Editing a minibinder against a Bacteroidales arginine repressor

The starting design is a 65-residue minibinder that lays its second and third helices against an arginine repressor from Bacteroidales. All structures and outcomes described here are computed predictions, not laboratory measurements.

Target sequence: MRTKSSRLDSIKIIISTKEIGSQEELLRELEIEGYTLTQATLSRDLKQLKVAKAASPGGKYIYVLPNNTLYKRVAESRPKVEYPISNGFISLRISGNIAVIRTRPGYASSIAYDIDNGNIHEIIGTIAGDDTIMMVINEGVTRTDMVKALRKVIPNVHF

Starting binder sequence: SREEAEARLENAAESVLRRQRQGGLSEEEVDAAMDELFAQARALGSEEALERLEDAFFKHLMQKN

Structure prediction before any mutation:
């Protein structure tokens, strides 16, 4: 028998690891994990978890967990709206041979570790702070090449 | 028309939620009514109506203390 506590934990994991834009989509994910519930029950679960919605540039909303740190989305056409997701990626910007990744507070070192261990020859090296990663890019690497290379570690990477 | 059906669903949802705010419906009654409206929106194939119903119910729940 599945408990309400385990259902709430599953909801937290799903919305932290995937871009969930509707309750119908979330219900499908929960059914895959063996939970059966109505949409009204899901709405009450989301209230209990104090889940918020963040708008994308296209006007679509995704569900995000609140936290003690300020979570923000960049309401800007470039870069695209940031989604607070489980890997912590927010944005990627490139200036010459330097790439800068912004992350949720506390996520930079984990992401940088994954980059360093990803055998990504496009990247010479990284330095990570608390919410920022600076990377040195090999010469001749295009912006498109960099995004493709980083997707091996950060599936949702984009400018 | 589909637009008329969508409007009827949205009006029905607002009526249900208004009645609960006025103390006329239990949580169980509201949940059953809203789940029926969600099902009708899905039967129309209207993602827009479904999202509006979701948002309306969620906002209603967040306003209760």
């Amino acid at each position: 028998m599945r408990t309400k506590s385990s259902r709430l934990d599953s909801i937290k994991i799903i919305i932290s690891t995937k871009e969930i834009g509707s309750q119908e989509e979330l219900l499908r994910e929960l059914e895959i994990e063996g939970y059966t519930l109505t949409q009204a029950t899901l709405s009450r679960d989301l209230k209990q978890l104090k889940v918020a919605k963040a708008a994308s540039p296209g006007g679509k909303y995704i569900y995000v967990l609140p936290n003690n740190t300020l979570y923000k989305r960049v309401a800007e056409s470039r870069p695209k709206v940031e989604y607070p997701i489980s890997n912590g990626f927010i944005s990627l910007r490139i200036s010459g041979n330097i790439a800068v990744i912004r992350t949720r507070p506390g996520y930079a070192s984990s992401i940088a570790y994954d980059i360093d261990n990803g055998n990504i020859h496009e990247i010479i090296g990284t330095i990570a702070g608390d919410d920022t990663i600076m990377m040195v890019i090999n010469e001749g690497v295009t912006r498109t090449d960099m995004v493709k290379a980083l997707r091996k570690v950060i599936p949702n990477v984009h400018f | 028309s589909r637009e008329e059906a969508e409007a009827r669903l949205e009006n029905a949802a607002e009526s249900v939620l208004r009645r609960q705010r006025q103390g006329g419906l239990s949580e169980e009654e509201v949940d059953a009514a809203m789940d029926e409206l969600f099902a009708q929106a899905r039967a129309l194939g209207s993602e827009e109506a479904l999202e509006r119903l979701e948002d309306a119910f969620f906002k209603h729940l967040m306003q209760k203390n």

On binder helix 2, Glu27 and Asp31 form salt bridges with target Arg44. Binder Asp35 hydrogen-bonds to target Thr38 and the backbone of Gln39 and Ala40, while binder Phe38 and Arg42 meet target Gln39.

On helix 3, Leu50 touches target Glu24, binder Glu54 hydrogen-bonds to target Gln39 and the Gln23 backbone, and binder Asp55 pairs with target Lys53. Binder Phe57, Phe58, Leu61 and Met62 cover a patch running from target Ala40 to Val51. Every edit is made to the binder, and the starting design is the first running best.

Candidate 1. What happens with F38D in helix 2 and E54D in helix 3?

Result: Binding is predicted to weaken greatly, and no reliable pose emerges. Asp38 replaces the ring that lay against target Gln39 with a small charged group, and Asp54 may be too short to reach the target's Gln23 backbone. Either could be responsible.

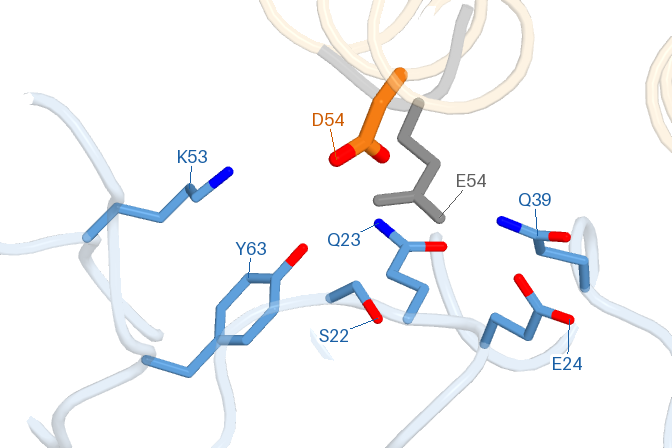
E54D is shown near target Gln23, Gln39 and Tyr63, with the old side chain gray, the new one orange and target residues blue. These views use one predicted model apiece and draw its polar contacts as dashes; the text counts only contacts that most of the models share.

Candidate 2. How does the design fare with R2K in helix 1 and F57L in helix 3?

Result: It scores far below the running best and cannot be placed with confidence. Binder Arg2 has no lasting target contact, so suspicion falls on losing Phe57, whose broad ring may cover the small target residues Ala40 and Ser43 better than leucine can.

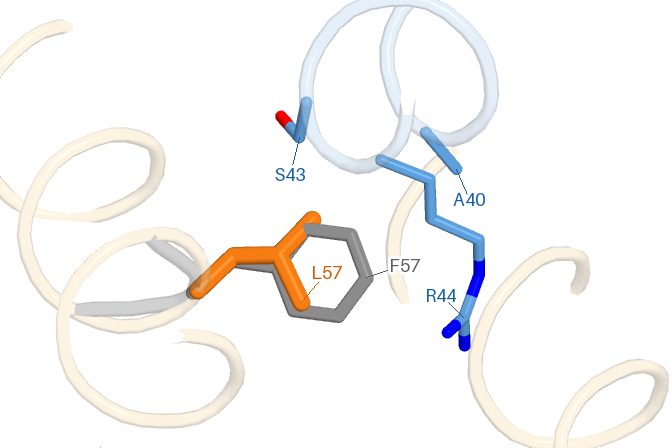
F57L is shown beside target Ala40, Ser43 and Arg44.

Candidate 3. What follows from E27D in helix 2, with R52Y and L61I in helix 3?

Result: The modelled interaction gets stronger, and all three edits enter the running best. The shorter Asp27 keeps the salt bridge to target Arg44. Binder Ile61 retains leucine's contacts and adds packing against target Lys47, while position 52 stays off the interface. Binder Glu54 trades its hydrogen bond to target Gln39 for one to Tyr63. No single edit can be given the credit.

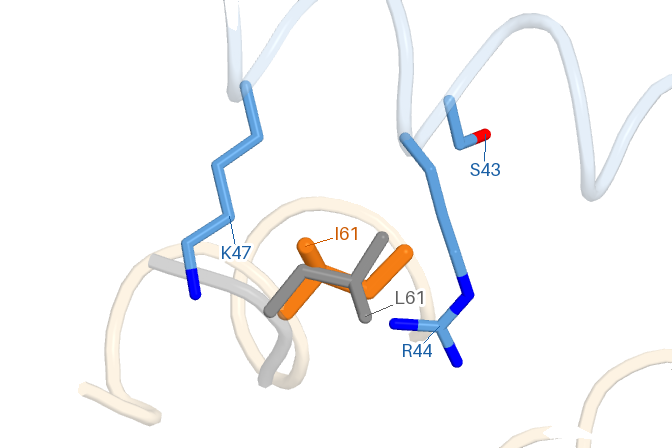
L61I is shown with target Ser43, Arg44 and Lys47.

Candidate 4. What do D31M and F38Y in helix 2 do alongside F58L in helix 3?

Result: The combination is predicted to be very harmful. Met31 still lies against target Arg44 but cannot pair with its charge, and in the shifted pose binder Asp27 loses its bridge too. Tyr38 stays against target Gln39, whereas Leu58 only grazes target Leu46 and Tyr63, where the ring sat. Losing the charge pairing is a plausible cause, though it is not isolated.

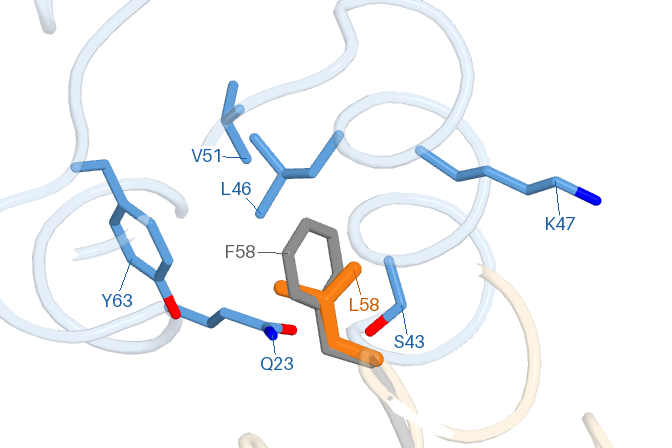
F58L is shown among target Leu46, Lys47, Val51 and Tyr63.

Candidate 5. What comes of F38L in helix 2, F58D in helix 3 and N65T at the binder's tail?

Result: Predicted binding weakens sharply, leaving no dependable pose. Asp58 would put a charge beside target Leu46, probably a poor exchange for a nonpolar ring. The other edits alter residues that touch target Gln39 and Lys47, and may contribute.

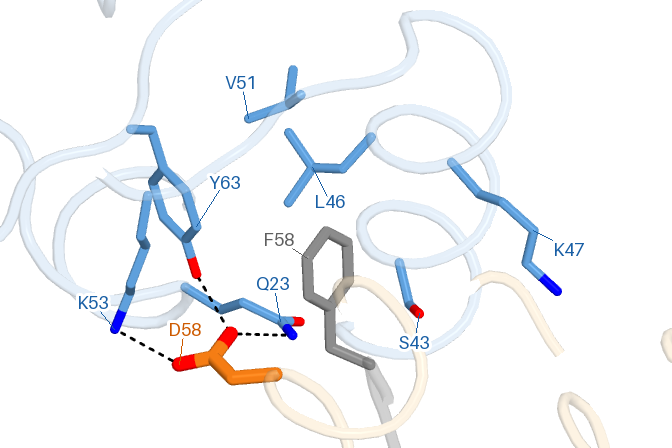
F58D is shown near target Leu46, Val51 and Tyr63.

Candidate 6. How do D27N and F38L, both in helix 2, affect the design?

Result: This pair scores far below the running best, with its placement uncertain. Asn27 keeps roughly the shape of aspartate but lacks the charge that pairs with target Arg44. Leu38 offers target Gln39 no flat aromatic face. Both losses may matter.

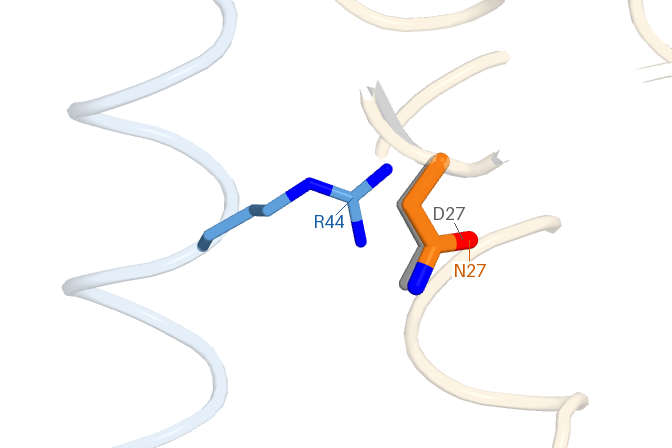
D27N is shown beside target Arg44.

Candidate 7. What is the effect of D35Y and R42H in helix 2?

Result: The modelled interaction gets much weaker, and no clear pose remains. Binder Asp35 meets the backbone at the start of a target helix, at Gln39 and Ala40, a setting that generally suits a small carboxylate better than a bulky ring. His42 probably cannot reproduce arginine's links to target Glu24 and Gln39.

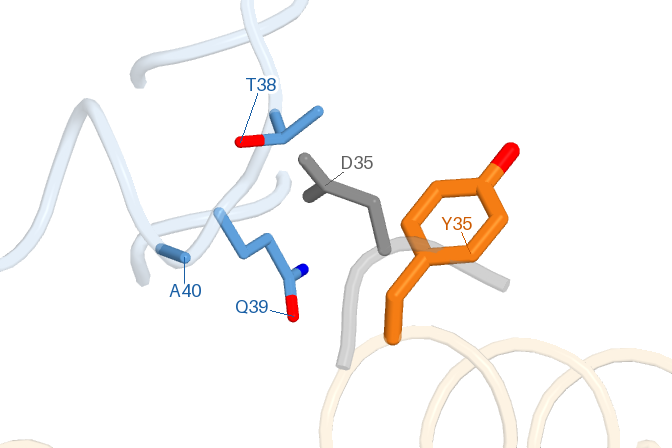
D35Y is shown with target Thr38, Gln39 and Ala40.

Candidate 8. What happens when helix 3 takes E48L and E51S?

Result: The pair is predicted to strengthen binding and joins the running best. Neither position holds a steady target contact before or after, although binder Glu54 gains a salt bridge to target Lys53. Removing nearby negative charges might favor that pairing, but direct contacts do not explain the gain.

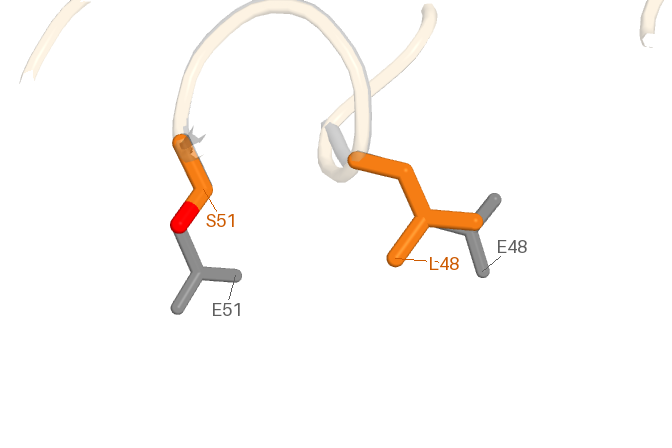
E48L and E51S are shown with no target residue close enough to draw.

Candidate 9. How does the design respond to L9I, D35N and I61L, one in each helix?

Result: It scores below the running best. Position 9 stays clear of the target as the pose moves. Asn35 keeps hydrogen bonds to target Thr38 and the Ala40 backbone but loses the one to the Gln39 backbone, suggesting that a neutral amide fits less well. Leu61 preserves its packing but drops the backbone hydrogen bond to target Lys47.

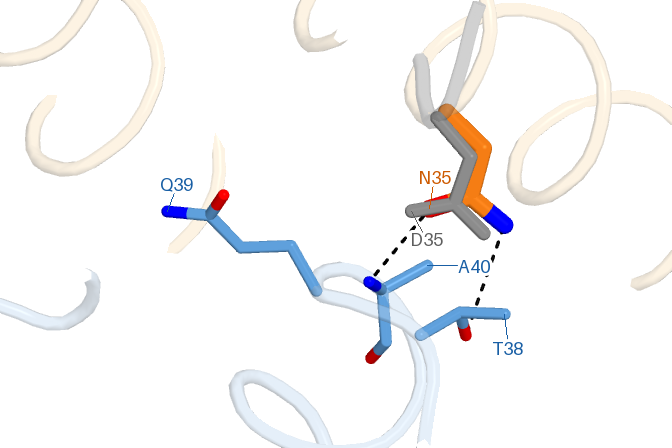
D35N is shown beside target Thr38, Gln39 and Ala40.

Candidate 10. What do V30I and D31W in helix 2 bring, together with M62L in helix 3?

Result: They are predicted to weaken binding severely, and the binder finds no convincing position. Trp31 puts a large neutral ring where an acid paired with target Arg44, which seems the likeliest problem. The milder edits alter Val30, which only brushes that arginine, and Met62, which rests on target Lys47.

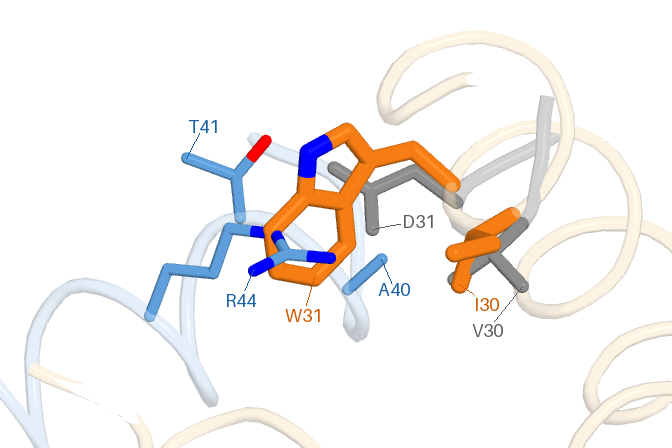
D31W and V30I are shown near target Ala40, Thr41 and Arg44.

Candidate 11. What about D31A and D35E in helix 2, with M62N in helix 3?

Result: The set is predicted to be very harmful, with no trustworthy pose. Ala31 cannot form a salt bridge with target Arg44. Glu35 keeps its charge but may overshoot the target backbone at Gln39 and Ala40, and Asn62 offers less nonpolar surface to target Lys47.

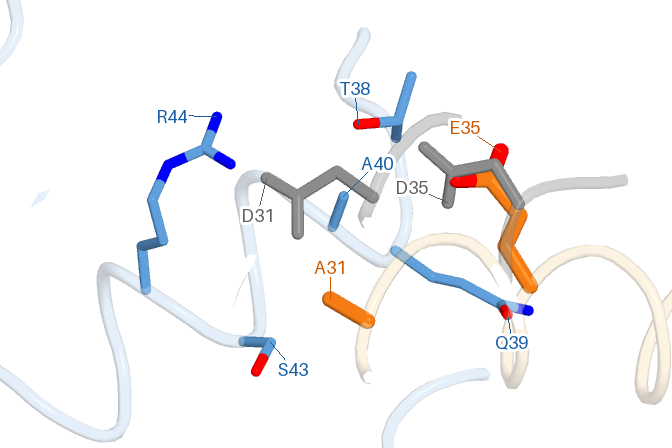
D35E and D31A are shown with target Thr38, Gln39, Ala40 and Arg44.

Candidate 12. Where do D31L and F38W in helix 2, plus N65T at the tail, leave the design?

Result: It falls far below the running best and has no settled pose. Leu31 removes a charge partner of target Arg44, while Trp38 may be too large for the space by target Gln39. Binder Asn65 only skims target Lys47, making its replacement a less likely cause.

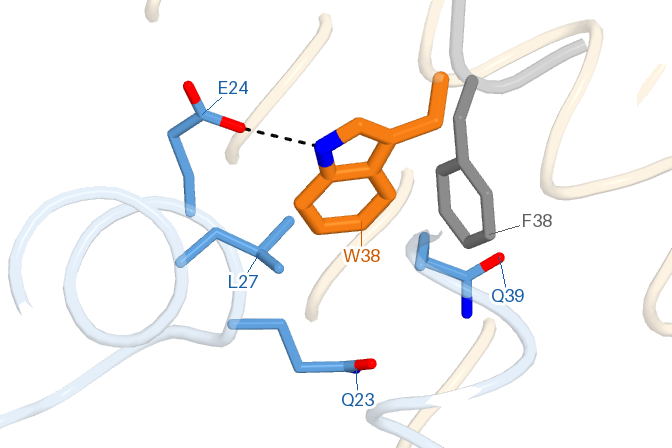
F38W is shown among target Gln23, Glu24, Leu27 and Gln39.

Candidate 13. What follows from D35Y and R42L in helix 2, with F58H in helix 3?

Result: Modelled binding becomes far weaker, and the pose is unresolved. The edits remove the acid that meets the target backbone at Gln39 and Ala40, and the arginine that reaches target Glu24 and Gln39. His58 also brings polarity toward target Leu46, Val51 and Tyr63. Their effects cannot be separated.

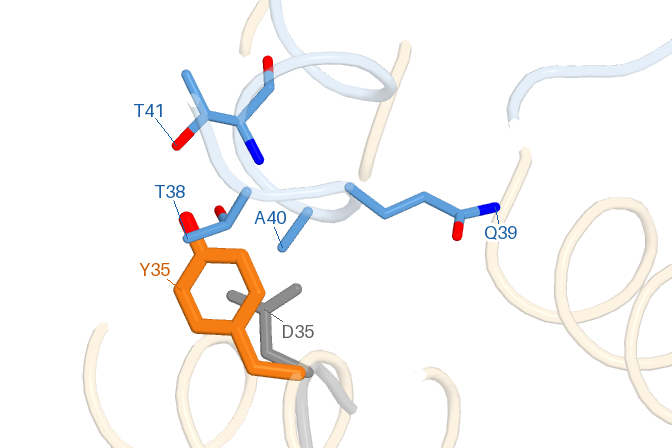
D35Y is shown near target Thr38, Gln39, Ala40 and Thr41.

Candidate 14. How do D31E and R42Q in helix 2 fare with F57Y in helix 3?

Result: A large loss of binding is predicted, with no reliable placement. Glu31 lengthens the acid facing target Arg44, Gln42 gives up the charge that pairs with target Glu24, and Tyr57 adds a hydroxyl near target Ala40 and Ser43. These are modest chemical changes, so at least one site probably has little tolerance.

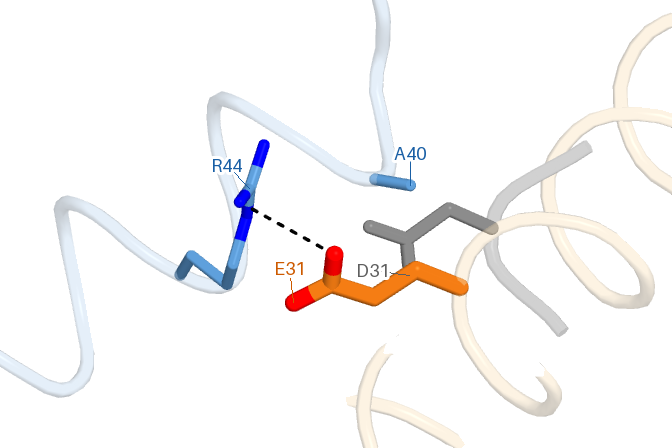
D31E is shown beside target Ala40 and Arg44.

Candidate 15. What is the effect of E10M in helix 1, with F58L and I61L in helix 3?

Result: The trio is predicted to be helpful and is carried into the running best. Position 10 makes no steady target contact. In a shifted pose, Leu58 lies against target Leu46 and Lys47, giving up the ring's contacts with Val51 and Tyr63. Binder Leu61 keeps its packing but loses its backbone hydrogen bond to target Lys47. Binder Met62 now reaches target Lys50, and binder Glu54 exchanges target Lys53 and Tyr63 for Gln39.

F58L and I61L also appear in candidates 4 and 9 respectively, so those setbacks probably reflect the accompanying edits or the surrounding sequence.

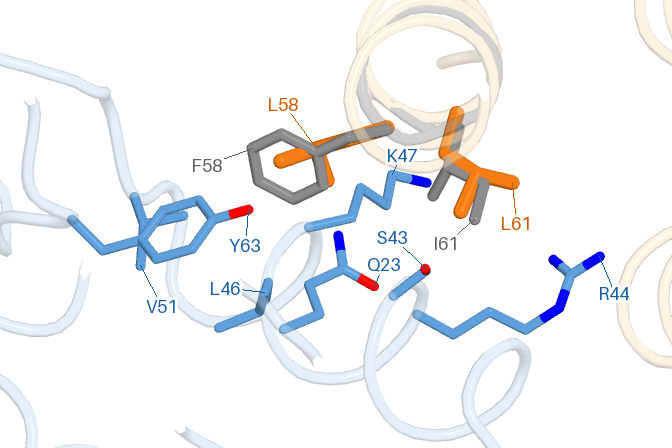
F58L and I61L are shown with target Ser43, Arg44, Leu46 and Lys47.

Candidate 16. What happens with D27E in helix 2 and L58Q in helix 3?

Result: The modelled interaction gets much weaker. Glu27 keeps the salt bridge to target Arg44. Gln58 hydrogen-bonds to the target's Ser43 backbone but abandons the packing against Leu46 and Lys47. The pose moves, parting binder Asp55 from target Lys53 and binder Met62 from target Lys50. The new hydrogen bond apparently does not repay the lost nonpolar contact, though D27E may share the blame.

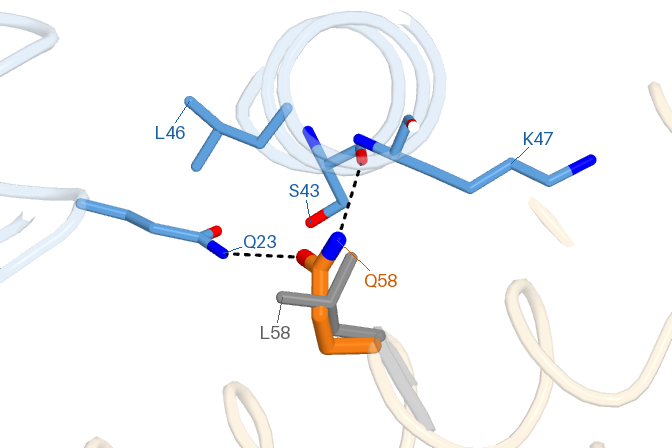
L58Q is shown near target Gln23, Ser43, Leu46 and Lys47.

The best design overall is candidate 15, which scores far above the start and has a confidently predicted interface. It carries E10M, E27D, E48L, E51S, R52Y and F58L, with position 61 back at leucine.

Final binder sequence: SREEAEARLMNAAESVLRRQRQGGLSDEEVDAAMDELFAQARALGSELALSYLEDAFLKHLMQKN

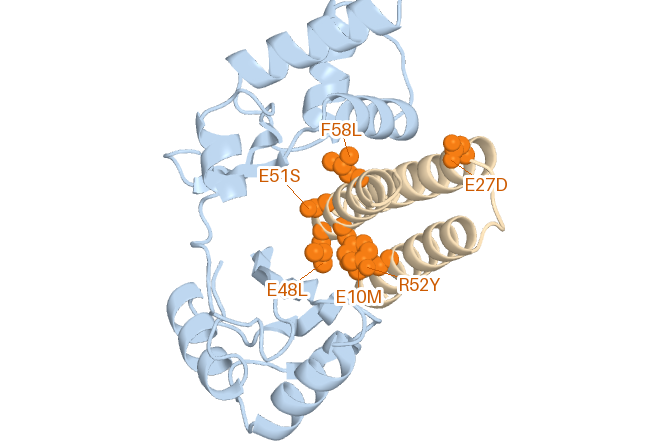
The whole final complex is shown with the target pale blue, the binder pale orange and side chains that differ from the start as orange spheres.

Because every candidate combines edits, the preferences at single positions are inferences. On binder helix 2, the predictions favor acids at 27 and 31 to pair with target Arg44, both aspartate in the best design. They also favor Asp35 against the start of the target helix, with binder Phe38 and Arg42 beside target Gln39.

On helix 3, they favor Glu54 reaching the target's Gln23 backbone and Phe57 covering target Ala40 and Ser43. Binder Asp55, never edited, pairs with target Lys53. Nonpolar side chains suit the patch around target Leu46 and Lys47: leucine or phenylalanine at binder position 58, leucine or isoleucine at 61, and methionine at 62. The predictions argue against neutralizing the interface acids of helix 2, enlarging Asp35, replacing Phe38, Arg42 or Phe57, and putting a polar or charged side chain at position 58.